User: The site is on the YjeF N-terminal domain of the bifunctional NAD(P)H-hydrate repair enzyme Nnr from Gloeobacter violaceus. It mixes greasy side chains with charged ones, so how can a 70-residue minibinder cover the former without stranding the latter?

Target: VQQLEAALFAAGMPVEALMEKAGLRLAAAIAADYPAGGYPRVGVLVGPGHNGGDALVVARELWLVGRSVQVFCPRPPIKPLARAHLDYFQSLGGRVHTGAVPEEPGVDLWVDGLFGFGLERPVAEPYAGLMAQVNASGVPVAAVDLPSGLSSETGEALGGLAVRAARTYCLGLWKRGLWQDAALDWLGVPVRLEIGFSEAQVR

Starting binder: MSKIRFVPSSEFRGLSFREFVSRIRSRFNVTAIEDRIGASEEYPNRDYLVVRTKDGDLVVIDISGLFSTR

Here is the predicted structure of the unmutated complex.
Amino acid sequence: VQQLEAALFAAGMPVEALMEKAGLRLAAAIAADYPAGGYPRVGVLVGPGHNGGDALVVARELWLVGRSVQVFCPRPPIKPLARAHLDYFQSLGGRVHTGAVPEEPGVDLWVDGLFGFGLERPVAEPYAGLMAQVNASGVPVAAVDLPSGLSSETGEALGGLAVRAARTYCLGLWKRGLWQDAALDWLGVPVRLEIGFSEAQVR
Amino acid sequence: MSKIRFVPSSEFRGLSFREFVSRIRSRFNVTAIEDRIGASEEYPNRDYLVVRTKDGDLVVIDISGLFSTR
């Protein structure tokens, strides 16, 4: 997956364009699966990297159609593109929470954008505590790409902690970890969103 | 020499994701579930799952339309 993304970028696909494409498809799928009538208040969890950027595009799109959206970003994203999306969401009047998340944040659906593929170590604070809080909330989670804390290779919850998703929206290619027995209790209902890889690029 | 088997998606219609994983493991005596094989002259469909059996054979399963959105 990392090699395929690198090949796309080397061939001229802008990172910004790919993120926008993925985020728009995510937002449409999440909105269809979790309509406002049943899930009026959306909480979007944003990690430091591009997974957080994808989730921020979701936050933006849901906000623009009038959904109640709050972004929870314990530490500002390190990646410039994700930071730009965070800033833009705020410029639209969107509410961003930094630091600790309230025990009862007023959320009917979580969008998990904390960590995607490439995670190799157990998740550290402040994200680990937040993940445990989300799991204890009883609120369904829509995971971006894969549940945060899960190994994209083995499907194991690194350090025994991952987000427990109601649905997992796998972006582009299936990650090998999602098919493993270890992942089954974390994934909920997995769905793959096509983001436009050609057969030649996948070869 | 290892064999390669192709299995169409129609054999798994209506199964949940959990049921599907359980079924392929039991049916093919799976030792590993691998990532998708990239497109090739022999596997032109982009939505394949590849599993390896205990005998070392490969089973290429067409999963097109099973767990995807349009």

Advisor: Hydrophobic surface generally needs a close fit, while buried charges need partners. Every structure and outcome here is computed, not measured.

User: Does Thr69 to Ile, in the binder's tail, make it a better binder?

Advisor: No, it's predicted to be equally poor. Neither version docks convincingly, so there are no contacts to compare. The start remains the running best.

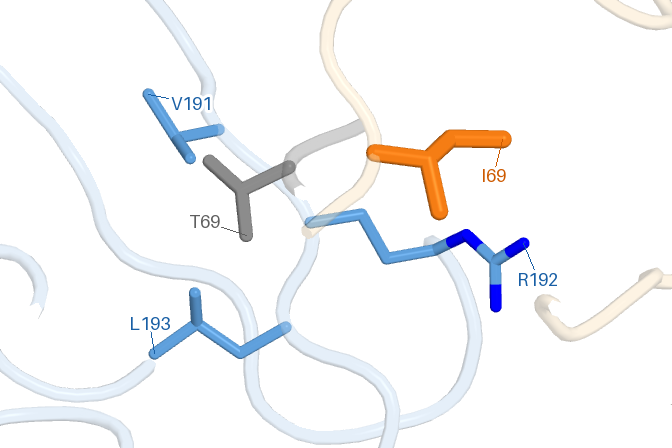
Thr69 to Ile near target Val191, Arg192 and Leu193, with the old side chain gray, the new orange and the target's residues blue. In every panel, a dashed line is a polar contact in that particular model; the text follows the consensus of the predictions, so the two can differ.

User: Predict the consequence for target engagement of Ser40 to Gln in a loop, with Arg46 to Leu and Leu49 to Gln in strand 3.

Advisor: Probably no change. The binder still has no reliable placement, and the swaps are dropped.

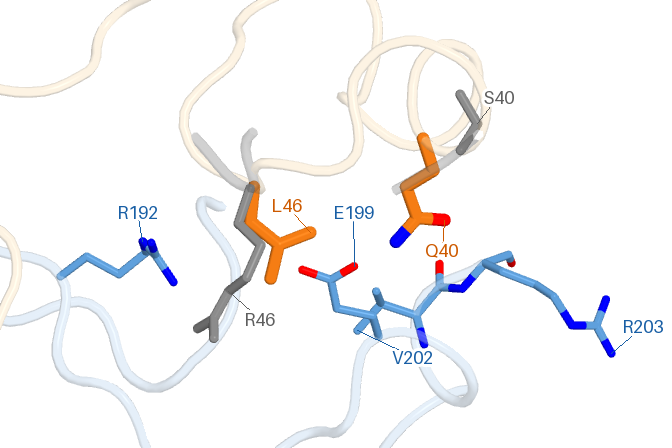
Ser40 to Gln and Arg46 to Leu near target Arg192, Glu199, Val202 and Arg203, with the old binder overlaid on the new pose.

User: Would Phe17 to His, in helix 1, be a gain or a loss for binding?

Advisor: A predicted gain. The binder now settles into place, with His17 against target Trp179 and Pro190 and hydrogen-bonded to the backbone of target Leu178. Histidine keeps a flat ring but adds polar nitrogens, which plausibly anchor it. This becomes the running best.

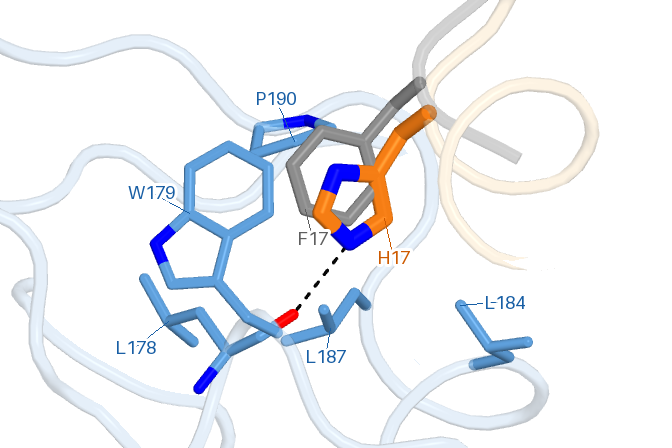
Phe17 to His near target Leu178, Trp179 and Pro190.

User: Do Val21 to Leu in helix 1 and Asp35 to Pro in strand 2 improve the binder?

Advisor: Yes, greatly, in the prediction. Val21 touches only target Leu184, while the longer leucine also reaches Trp179. Asp35 has no lasting partner, whereas proline nestles against target Trp174, Arg176 and Trp179. Binder Glu34 gains a salt bridge to Arg176, although binder Ile33 leaves Trp179. Covering the tryptophans likely helps, but the credit can't be divided. Both swaps carry forward.

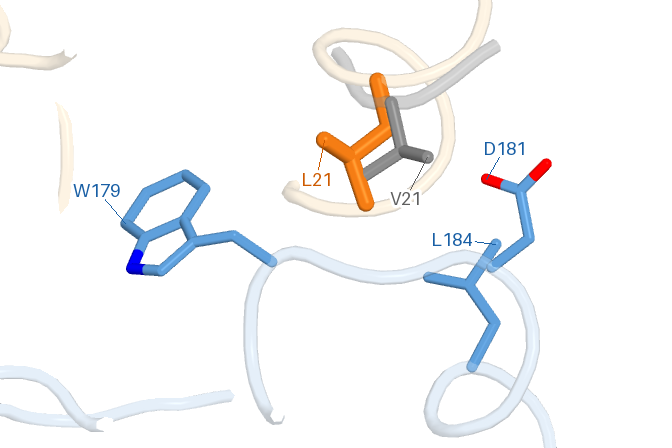
Val21 to Leu near target Trp179, Asp181 and Leu184.

User: Predict how engagement responds to His17 to Met, with Glu34 to Trp and Pro35 to Glu in strand 2.

Advisor: It probably becomes far weaker. The design no longer docks reliably, giving up the histidine's hydrogen bond, the salt bridge to target Arg176 and the proline's packing. Any of these losses could matter, and the running best stands.

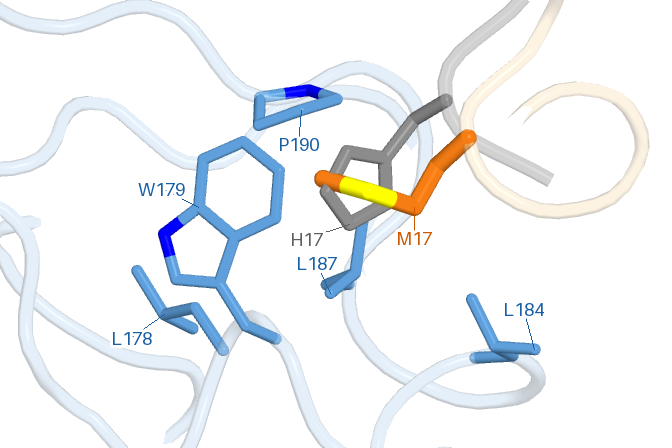
His17 to Met near target Leu178, Trp179 and Pro190.

User: Would Ser68 to Thr, in the tail, be a gain or a loss?

Advisor: Neither, as modelled. Serine rests on target Val191 and pairs backbones with Arg192, while threonine only grazes them. Binder Phe67 takes over that backbone bond and reaches target Trp174, so the tail seems to trade contacts. Serine stays.

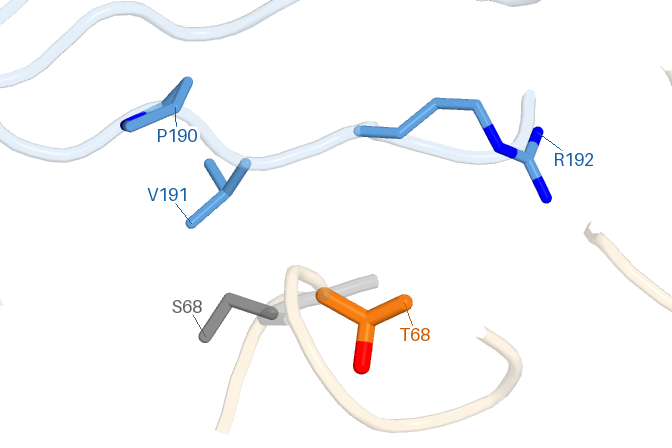
Ser68 to Thr near target Pro190, Val191 and Arg192.

User: Do Ile33 to Trp in strand 2, Ala39 to Gln in a loop and Leu49 to Val in strand 3 make a better binder?

Advisor: No, a far worse one is predicted. Binder Ile33 makes a backbone hydrogen bond to target Gln180; tryptophan instead lies against Trp179 and Gln180 and bonds elsewhere. Positions 39 and 49 keep their partners, target Glu199 and Trp179. However, the Arg176 salt bridge breaks and binder Pro35 leaves target Trp174. The bulky ring may displace strand 2, though it isn't tested alone. None is kept.

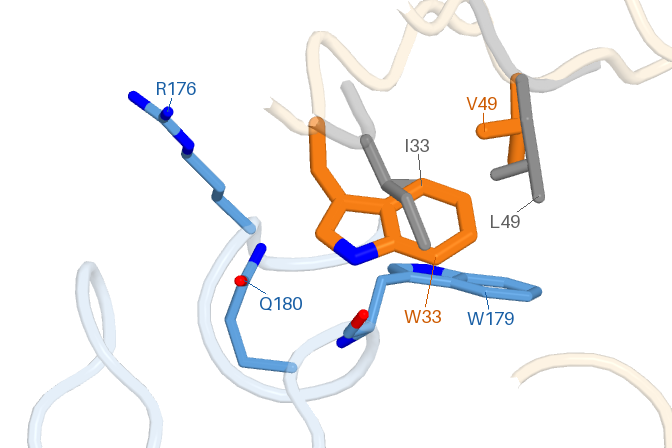
Ile33 to Trp and Leu49 to Val near target Arg176, Trp179 and Gln180.

User: Predict the consequence of Ala39 to His on its own.

Advisor: Probably no change in engagement. Both loop residues touch target Glu199, and the larger ring finds no further partner. Alanine stays.

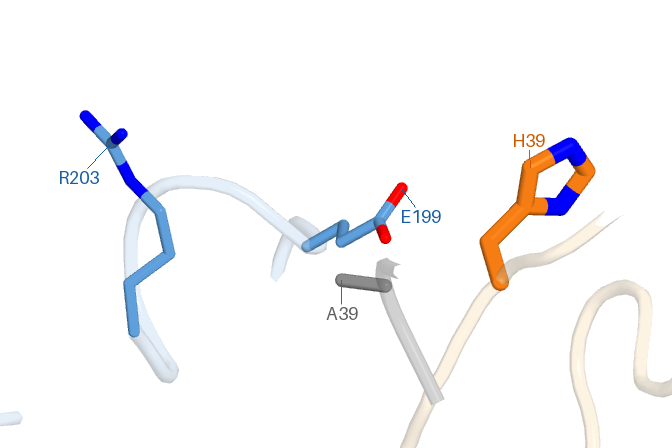
Ala39 to His near target Glu199 and Arg203.

User: Would Pro35 to Phe be a gain or a loss?

Advisor: A large predicted loss. Phenylalanine holds none of proline's contacts with target Trp174, Arg176 and Trp179, and the neighbouring salt bridge disappears. This strand position apparently depends on proline's compact shape or rigid backbone, beyond hydrophobicity alone. Proline stays.

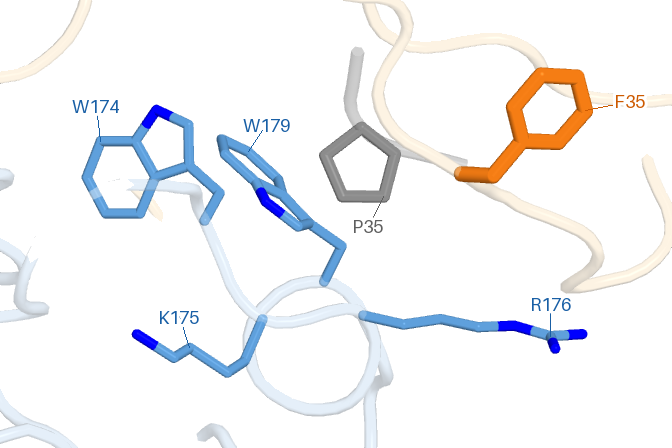
Pro35 to Phe near target Trp174, Arg176 and Trp179.

User: Does Asp47 to Glu, in strand 3, make a better binder?

Advisor: Yes, it's predicted to. Both acids form a salt bridge with target Arg192, but glutamate also lies against that residue and hydrogen-bonds to target Trp174, probably thanks to its extra methylene. The tail shifts too, with binder Phe67 and Thr69 replacing Ser68 as Arg192's backbone partners. This is the new running best.

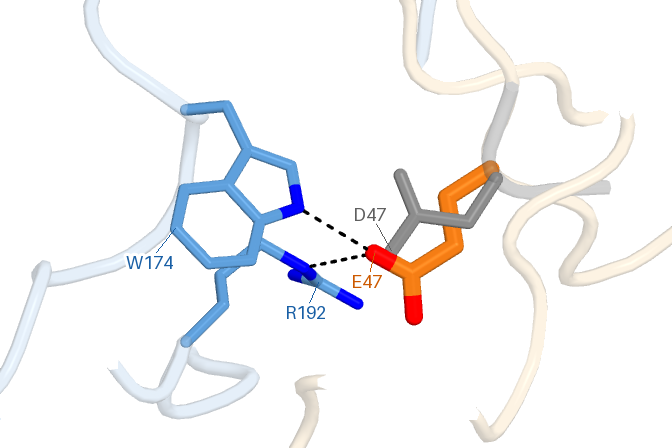
Asp47 to Glu near target Trp174 and Arg192.

User: Predict the effect of Arg5 to Glu in strand 1, with Glu34 to Asp and Thr69 to Ile.

Advisor: Probably slightly stronger engagement. Position 5 has no stable target contact either way, and Asp34 preserves the bridge to target Arg176. Ile69, like threonine, sits on target Val191 and Leu193, and it adds a backbone bond to Glu194. Isoleucine may suit that greasy patch once the binder docks, though its share is uncertain. All three carry forward.

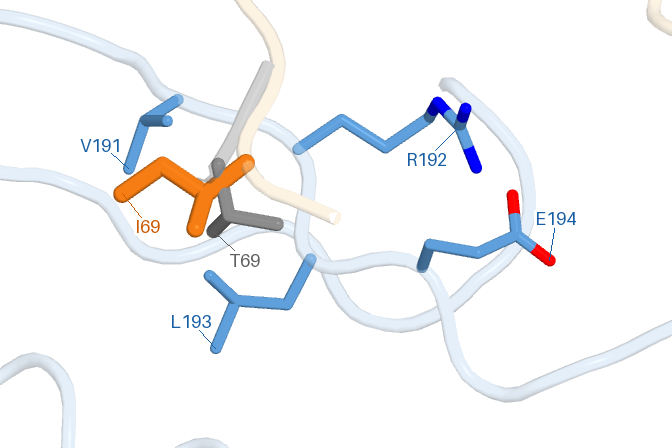
Thr69 to Ile near target Val191, Leu193 and Glu194.

User: Would Ser68 to Thr be a gain or a loss in this setting?

Advisor: Neither is expected. Both residues touch and hydrogen-bond to target Arg192, so the added methyl seems to offer little. The running best is unchanged.

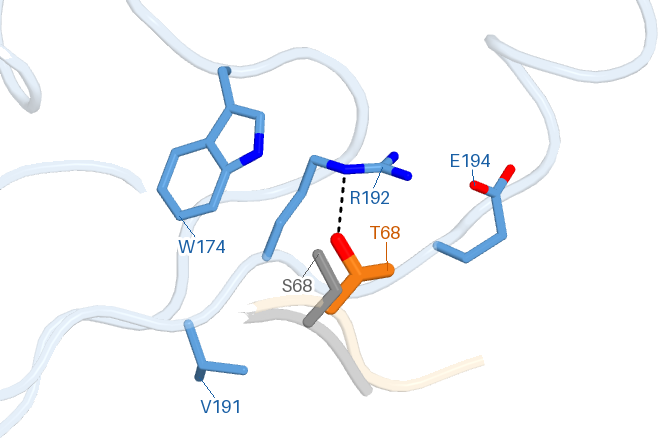
Ser68 to Thr near target Trp174 and Arg192.

User: Do Arg18 to Val in helix 1, Ser68 to Glu and Ile69 to Tyr improve the binder?

Advisor: No, it's predicted to be slightly worse. Valine still touches target Leu184 but loses arginine's hydrogen bond there and its salt bridge to target Asp185. Glu68 pairs with target Arg192 yet approaches the like-charged Glu194. Tyr69 adds hydrogen bonds to target Ala29 and Asp33 while losing the backbone bond to Glu194. The gains may partly offset the losses, but none of the swaps is kept.

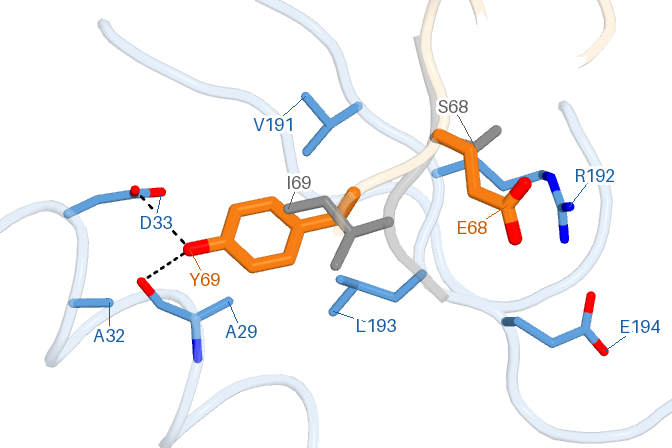
Ile69 to Tyr and Ser68 to Glu near target Ala29, Asp33, Arg192 and Glu194.

User: Predict what follows from Ser2 to Arg near the N-terminus, Arg23 to Lys in helix 1 and Ser68 to Thr.

Advisor: Probably no change in engagement. Positions 2 and 23 have no consistent target partner before or after, and Thr68 repeats serine's contacts with target Arg192. The running best stands.

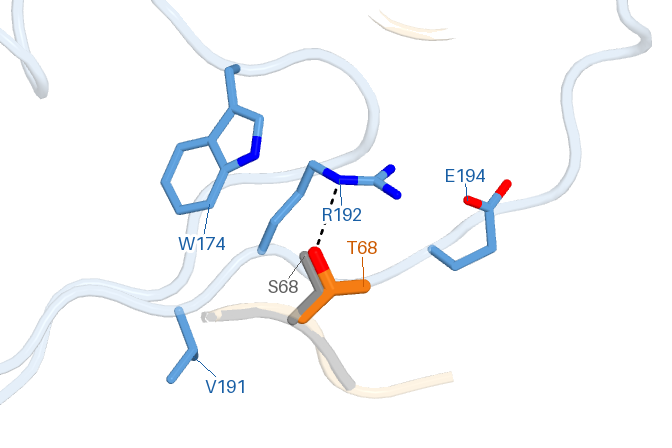
Ser68 to Thr near target Val191, Arg192 and Glu194.

User: Would Phe20 to Leu in helix 1, Ala32 to Ser in strand 2 and Ser68 to Thr be a gain or a loss?

Advisor: A computed gain. Leu20 only brushes target Trp179, where phenylalanine sits firmly, Ser32 newly skims target Arg176, and Thr68 keeps serine's hold on target Arg192. These contacts don't explain the improvement. Since Thr68 alone is neutral, the other swaps or the combination presumably matter. All three carry forward.

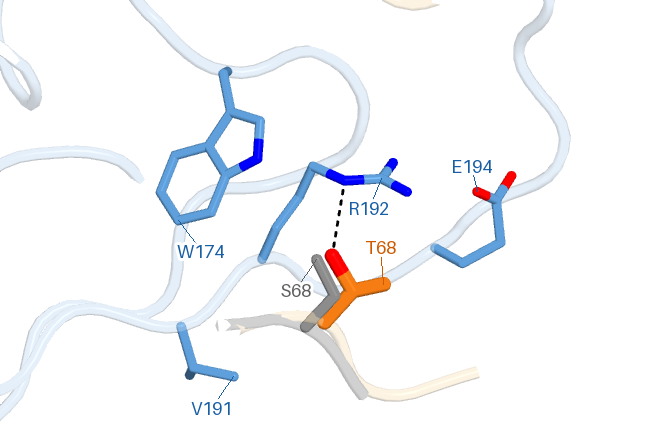
Ser68 to Thr near target Trp174, Val191 and Arg192.

User: Do Ile33 to Trp and Arg36 to Lys in strand 2, with Ile69 to Lys, make a better binder?

Advisor: No, the prediction is far worse. Binder Trp33 exchanges the bond to target Gln180 for contacts with Trp179 and Asp181. Lys36 brings positive charge near target Arg176, where the old arginine has no lasting contact. Lys69 keeps isoleucine's contacts and adds a salt bridge to target Asp33. Both designs containing Trp33 lose the Arg176 bridge and Pro35's contact with target Trp174, which implicates the tryptophan without isolating it. The swaps are dropped.

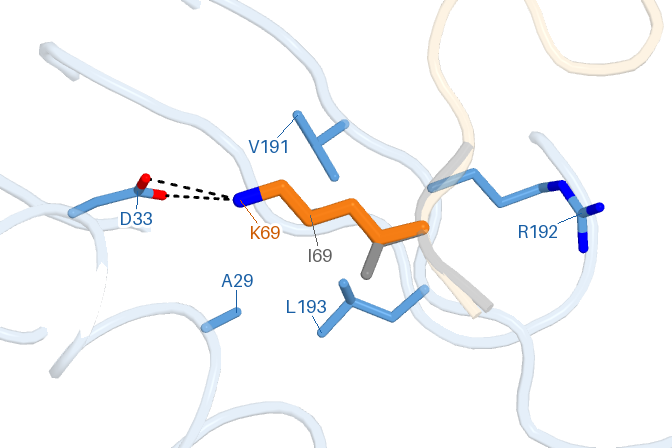
Ile69 to Lys near target Asp33, Val191 and Leu193.

User: Which design is best overall, and what does this target want?

Advisor: The design that adds Leu20, Ser32 and Thr68 is best, with a confidently modelled interface and far better predicted binding than the start.

Its sequence: MSKIEFVPSSEFRGLSHRELLSRIRSRFNVTSIDPRIGASEEYPNREYLVVRTKDGDLVVIDISGLFTIR

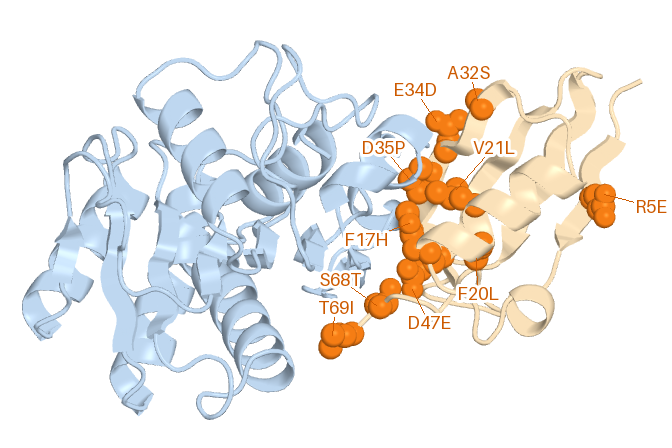
The whole final complex, with the target pale blue, the binder pale orange and side chains that differ from the start as orange spheres.

The predictions favor close hydrophobic cover over target Trp174 and Trp179, supplied by binder Pro35, Leu21, Leu49, Ile63 and Phe67. Single swaps most clearly support compact proline at 35, a hydrogen-bonding histidine ring at 17, and glutamate at 47, long enough to reach both Trp174 and Arg192 on the target.

Around that core, they favor complementary charges: an acid at binder position 34 for target Arg176, and arginines at 18 and 25 for target Asp185 and Asp181. The binder's tail pairs its backbone with target Arg192 and Glu194, placing Ile69 on the hydrophobic patch alongside and accepting serine or threonine at 68.

They disfavor phenylalanine at 35 and, less certainly, tryptophan at 33 or giving up Arg18. Extra contacts from a larger side chain appear to be a poor trade when they disturb the fit of the binder's strand 2.